# A nanobody against the molybdopterin synthase sulfur carrier subunit

The target was the bacterial molybdopterin synthase sulfur carrier subunit.

Target sequence: MDIRIKLFATLRHGRGKELSISLEQGATPKDAIGMLEIAEKDIAILLINGRDGTLDQPLADGDIVAIFPPVGGG

Starting nanobody, numbered sequentially along the chain: EVQLVESGGGLVQPGRSLTLSCAASGFIESLTKRGWYRQAPGKQRELVAAIAKRIIVYADSVKGRFTISRDNAKNSIYLQMNSLRPEDTALYYCAAKTPFRNGRRYWGQGTQVTVSS

In silico complex, binder last:
Amino acid sequence: MDIRIKLFATLRHGRGKELSISLEQGATPKDAIGMLEIAEKDIAILLINGRDGTLDQPLADGDIVAIFPPVGGG
Amino acid sequence: EVQLVESGGGLVQPGRSLTLSCAASGFIESLTKRGWYRQAPGKQRELVAAIAKRIIVYADSVKGRFTISRDNAKNSIYLQMNSLRPEDTALYYCAAKTPFRNGRRYWGQGTQVTVSS
């Protein structure tokens, strides 16, 4: 299954604005951020297809995950 | 310890293809993630493609043109680069990481890819 990751602010450093990730069926945002080496403490907002999501929520093919870091310009 | 050696870079015209190779040696059984990064003049080094287990990542700018692959028998990863553009010009680095909590990341010395008429 293929998903798209949109990264914002400091999360783009070394990674870019948008990534395509190929994952196994039933994978979660936790699997994606692990691959991208994004620490959970560096995530303030996680959206799946524009709606609030969780790190343990299963993803579907074509999902778009947007990830925002904590406020304060970190 | 792990050593990474890149090869396959060069000067090519736009629209052409190159294949980069990265061979790993040393204590390689602990490596869990392998990848390609690039650094263009005046820019930060950034991810191009990475592979771990069954997870593959591409930068959006190279998706559909570049393909990462792995040959476990040769302890190598490859980057097939098709439809090269001038903006792909960069020093390309191979990287590998161990699985530990404070796991170590290893880098090669880089191989230059220049796309110009």

All structures, and all gains, losses or unchanged outcomes, were computed rather than measured.

## CDR2 and the target's Glu24 and Asp31

The first mutant carried two CDR2 replacements, A52L and I55R. Ala52 had rested on target Met35, and Ile55 on target Leu23 and Met35. Predicted affinity was higher, and this became the baseline. Leu52 still met Met35, while Arg55 kept both hydrophobic contacts and added salt bridges to target Glu24 and Asp31. Arginine probably suited the site by pairing an aliphatic stem with a charged tip.

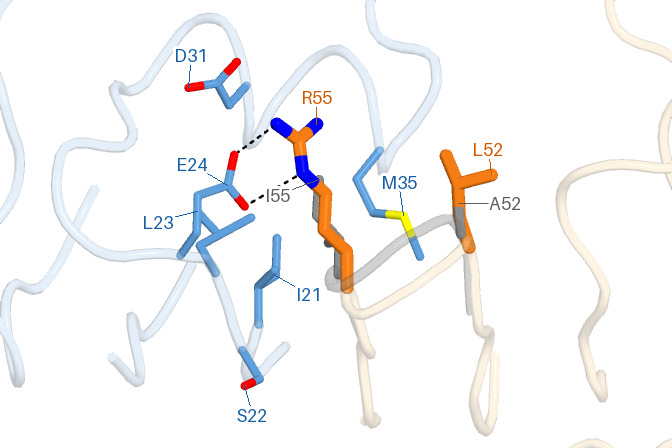
I55R and A52L beside target Leu23, Glu24, Asp31 and Met35, with old side chains gray, new ones orange and target residues blue. The close-ups each come from a single predicted structure, whose polar contacts are dashed; only those that persist from model to model count as bonds in the text.

Next, R55H replaced that bridging arginine, and K97V replaced a CDR3 lysine lying against target Glu37. The mutant ranked far worse. His55 touched the same neighbors without either salt bridge, and Val97 scarcely reached Glu37, suggesting that positive charge was missed at one or both sites.

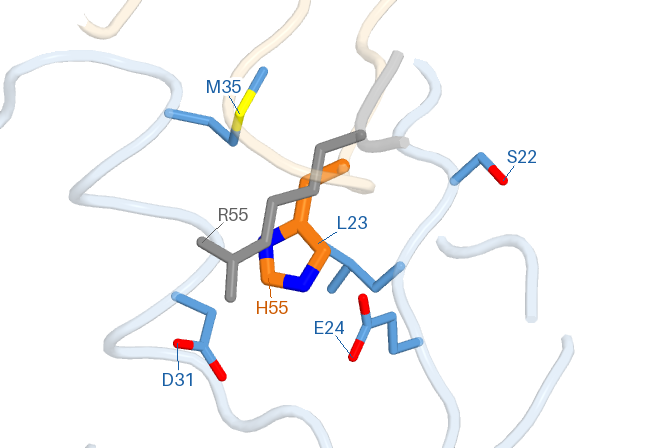
R55H among target Leu23, Glu24, Asp31 and Met35.

K33R, K53G and R55I came together. Binder Lys33 had bonded to the target's Met35 backbone and Glu37, Lys53 had no lasting partner, and Arg55 had bridged its two acids. Predicted affinity was much lower. Arg33 preserved the lysine's contacts, whereas Ile55 made only hydrophobic ones, so the lost salt bridges were the likeliest cause.

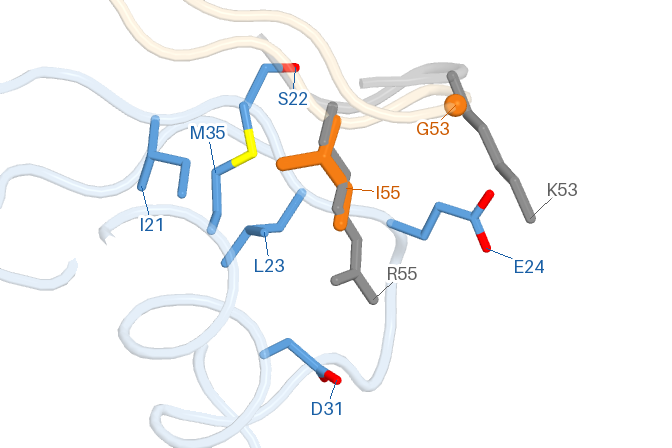
R55I and K53G, with target Ile21, Leu23, Glu24, Asp31 and Met35.

R55M exchanged the same arginine, while A59W enlarged a residue that grazed target Glu18 and Leu19. The pair was expected to reduce affinity sharply. Met55 lay against target Leu23, Asp31 and Met35, and Trp59 made only glancing contacts. A long, neutral side chain apparently could not stand in for arginine.

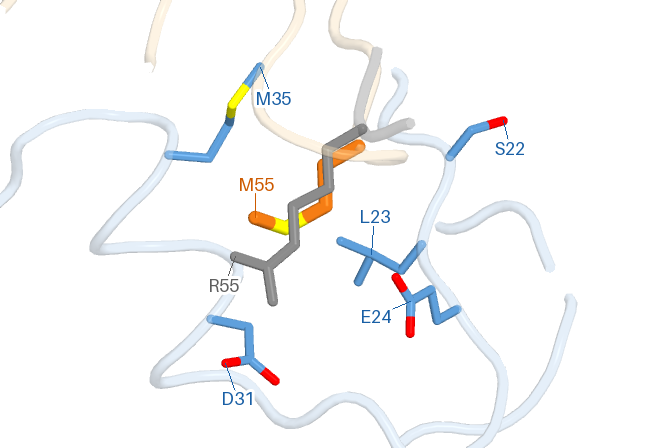
R55M beside target Leu23, Glu24, Asp31 and Met35.

R54M and R55S replaced adjacent arginines, the first only brushing target Ser22, the second pairing with Glu24 and Asp31. This mutant ranked far below the baseline. Met54 leaned on target Glu24 and Ser55 hydrogen-bonded to the Ser22 backbone, probably poor compensation for Arg55's packing and charge.

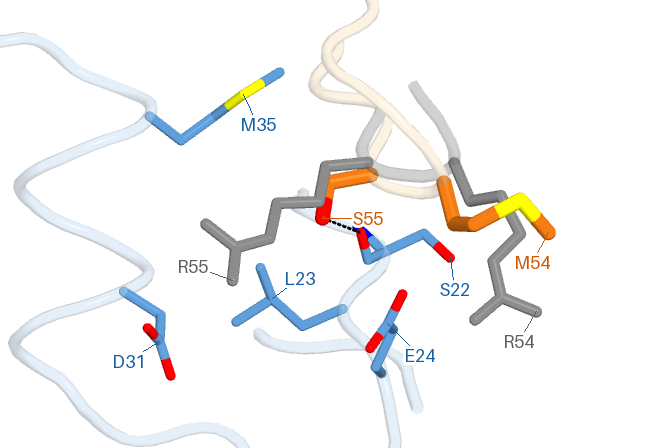
R55S and R54M near target Ser22, Glu24 and Asp31.

## CDR1, CDR3 and the target's Glu37

The next mutant combined E29F, K33R and K97R. Binder Glu29 had no regular contact, Lys33 held the target's Met35 backbone and Glu37, and Lys97 touched Glu37 without a salt bridge. The combination was expected to enhance affinity, and all three replacements were carried forward. Arg97 now formed a salt bridge with Glu37, Arg33 kept the lysine's polar bonds, and Phe29 found no partner. The added bridge was a plausible reason, though K97R was never tested alone.

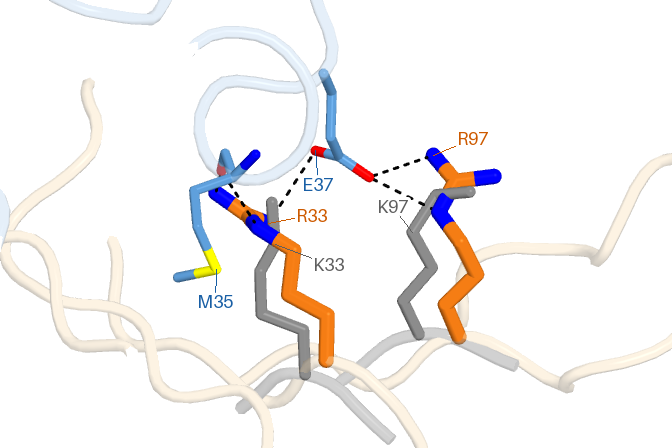
K33R and K97R with target Met35 and Glu37.

R33E and R97Y then replaced both of those arginines at target Glu37. Predicted affinity was far lower, and the nanobody could not be placed reliably on the target. Removing two positive charges and setting a carboxylate beside Glu37 presumably turned attraction into repulsion.

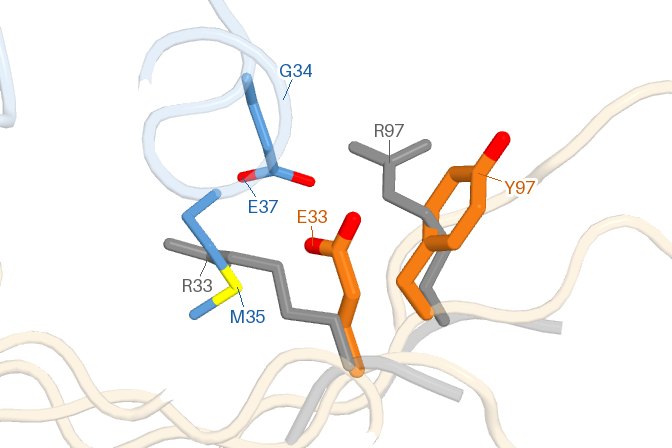
R33E and R97Y overlaid on the baseline pose, near target Gly34, Met35 and Glu37.

R34V and F100E changed a CDR1 and a CDR3 residue, neither in sustained contact with the target. The mutant ranked better and became the baseline. Neither new side chain engaged the target, but binder Tyr37 gained a hydrogen bond to target Glu37, and binder Leu47 settled against target Leu19. Any benefit seemed indirect, since contacts at the replaced positions did not explain it.

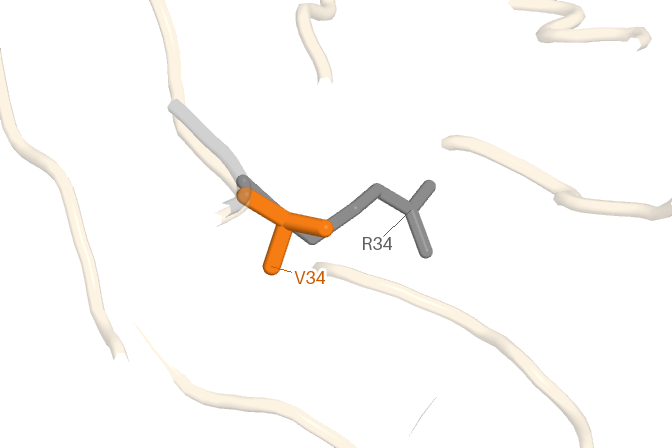
R34V, with no target residue near enough to be drawn.

## The CDR2 strand and its surroundings

R55I removed the arginine spanning target Glu24 and Asp31, and E100R reversed a charge with no steady partner. Predicted affinity was lower. Ile55 retained only target Leu23 and Met35. Binder Arg54 picked up a salt bridge to Glu24, apparently too little to replace the two lost.

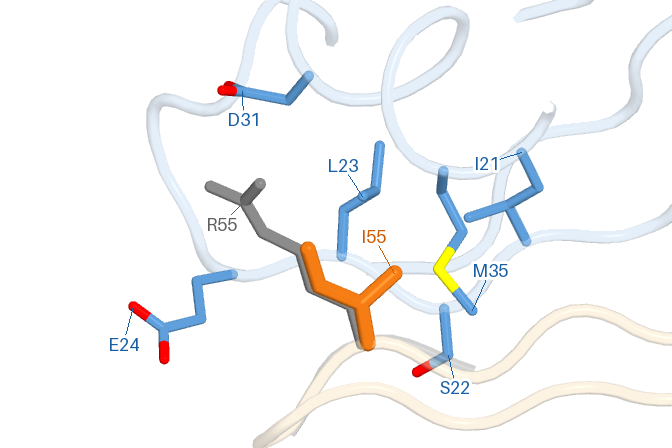
R55I beside target Leu23, Glu24, Asp31 and Met35.

I51Y, Y58S and A59H ran along CDR2. Ile51 had skimmed target Met35, Tyr58 had paired its backbone with target Ser20, and Ala59 had grazed Glu18 and Leu19. The result ranked much worse. Ser58 kept the backbone bond and His59 met Leu19, but Tyr51 had no stable contact. The framework gained some contacts and lost others, including binder Tyr37's bond to target Glu37, leaving no single clear cause.

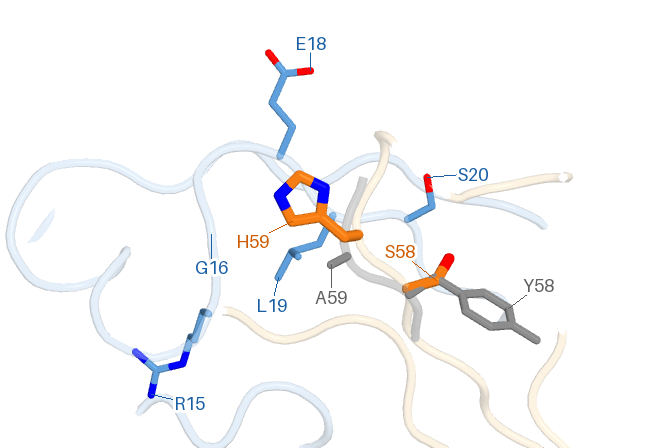
A59H and Y58S alongside target Glu18, Leu19 and Ser20.

T32M, at a CDR1 position without a regular target contact, accompanied R55I at the arginine bridging Glu24 and Asp31. A large reduction in affinity was predicted. Met32 engaged nothing, and Ile55 again lost both bridges while binder Arg54 took up Glu24. The contacts did not explain why this fared worse than the pairing with E100R.

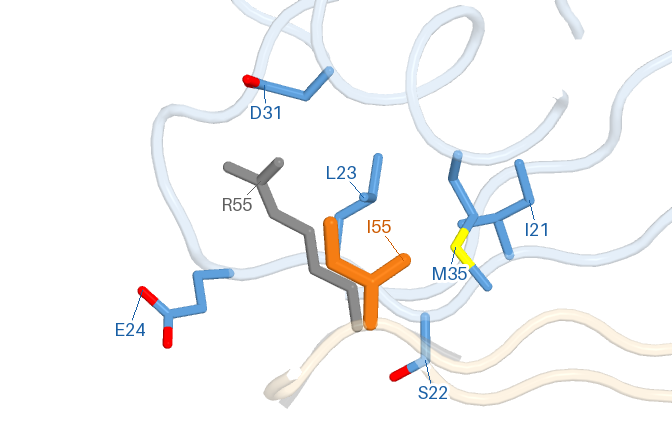
R55I with target Ile21, Leu23, Glu24, Asp31 and Met35.

R33E, R55S and V57T altered three binder contacts: Arg33 with target Glu37, Arg55 with Glu24 and Asp31, and Val57 with Leu19 and Ile21. The mutant ranked far worse, and no dependable binding geometry emerged. It probably suffered from poorer charge matching at both acidic sites, and perhaps from a hydroxyl placed against hydrophobic residues.

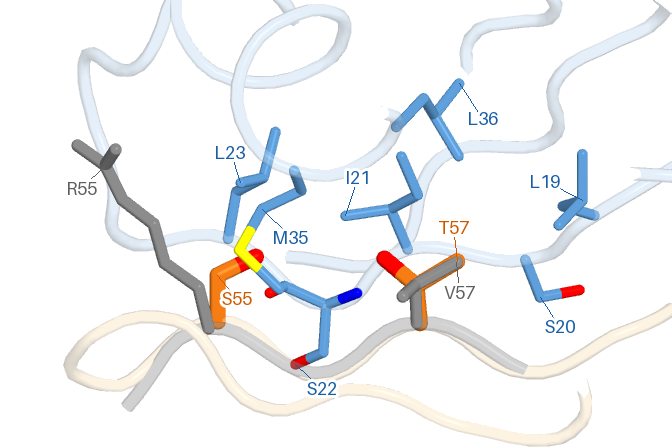
R55S and V57T overlaid on the baseline pose, near target Leu19, Ile21, Leu23 and Met35.

V34I lengthened a side chain lacking a steady target partner, and R55I replaced the doubly salt-bridged arginine. Together they were expected to reduce affinity. Ile34 stayed unengaged and Ile55 touched only target Leu23 and Met35, again pointing to the missing charge.

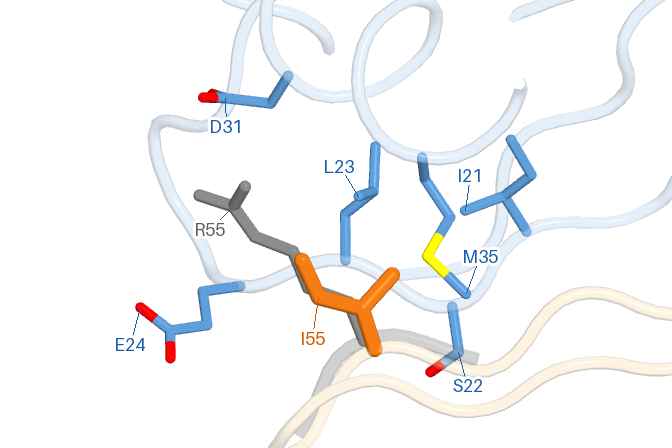
R55I near target Leu23, Glu24, Asp31 and Met35.

A50E, I51Y and I56P followed. Binder Ala50 and Ile51 had lightly touched target Met35, and Ile56 had shared a backbone hydrogen bond with target Ser22. Predicted affinity was much lower, with the complex too uncertain to read. Proline lacks an amide hydrogen and may have broken the strand pairing, while glutamate may have fitted poorly beside Met35.

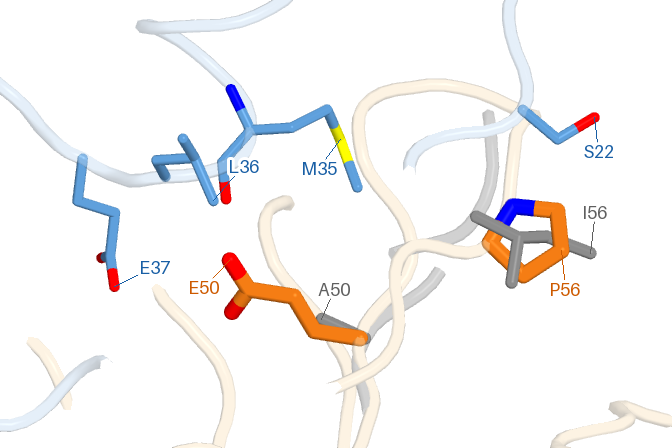
I56P and A50E overlaid on the baseline pose, with target Ser22, Met35, Leu36 and Glu37.

Y58V and A59W replaced the tyrosine backbone-bonded to target Ser20 and the alanine near Glu18 and Leu19. This mutant ranked worse. Val58 kept the bond and Trp59 merely brushed the surface, so the contacts offered no clear explanation.

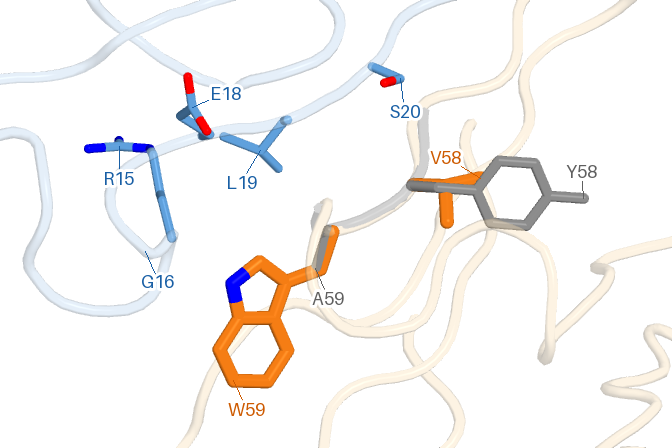
Y58V and A59W beside target Arg15, Gly16, Glu18, Leu19 and Ser20.

R55E and R97Y replaced one arginine paired with target Glu24 and Asp31 and another paired with Glu37. Predicted affinity fell far below the baseline's, and the modelled placement was unreliable. Glu55 would probably have been repelled by its acidic neighbors, and Tyr97 could offer no salt bridge.

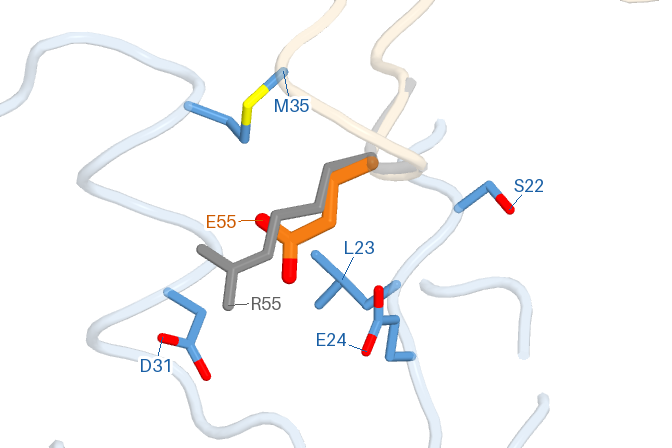
R55E overlaid on the baseline pose, among target Leu23, Glu24, Asp31 and Met35.

## The whole interface

The best design was the baseline reached with R34V and F100E, which also carried A52L, I55R, E29F, K33R and K97R. It ranked far better than the start, and its interface was predicted with confidence.

Final sequence: EVQLVESGGGLVQPGRSLTLSCAASGFIFSLTRVGWYRQAPGKQRELVAAILKRRIVYADSVKGRFTISRDNAKNSIYLQMNSLRPEDTALYYCAARTPERNGRRYWGQGTQVTVSS

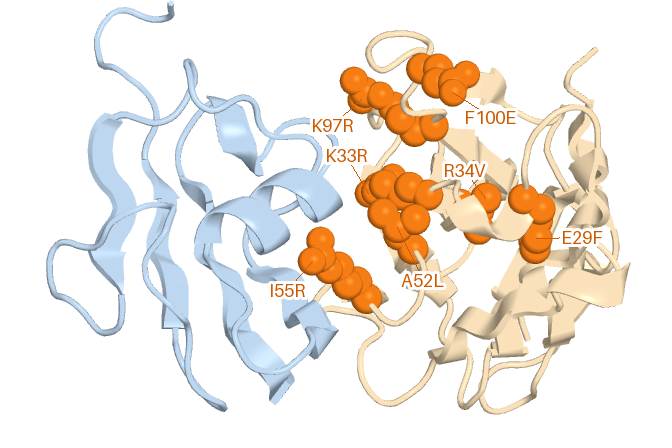
The final complex, with the target pale blue, the binder pale orange and side chains differing from the start as orange spheres.

The predictions favored positive charge at two acidic sites on the target. At Glu24 and Asp31, that meant binder Arg55, whose stem also covered Leu23 and Met35; every mutant that replaced it ranked worse, although each carried other replacements. At Glu37, it meant binder Arg33, Arg97 and Arg105, supported by a hydrogen bond from Tyr37.

The favored design also kept backbone bonds from binder Ile56, Tyr58, Asp60 and Leu47 to target Ser22, Ser20, Glu18 and Gly14, respectively. Hydrophobic binder side chains completed the surface, with Leu52 on target Met35 and Val57 on Leu19 and Ile21. The predictions disfavored combinations that put acids at binder positions 33, 50 or 55, a neutral residue at 55 or 97, proline at 56, or a bulky ring at 51 or 59.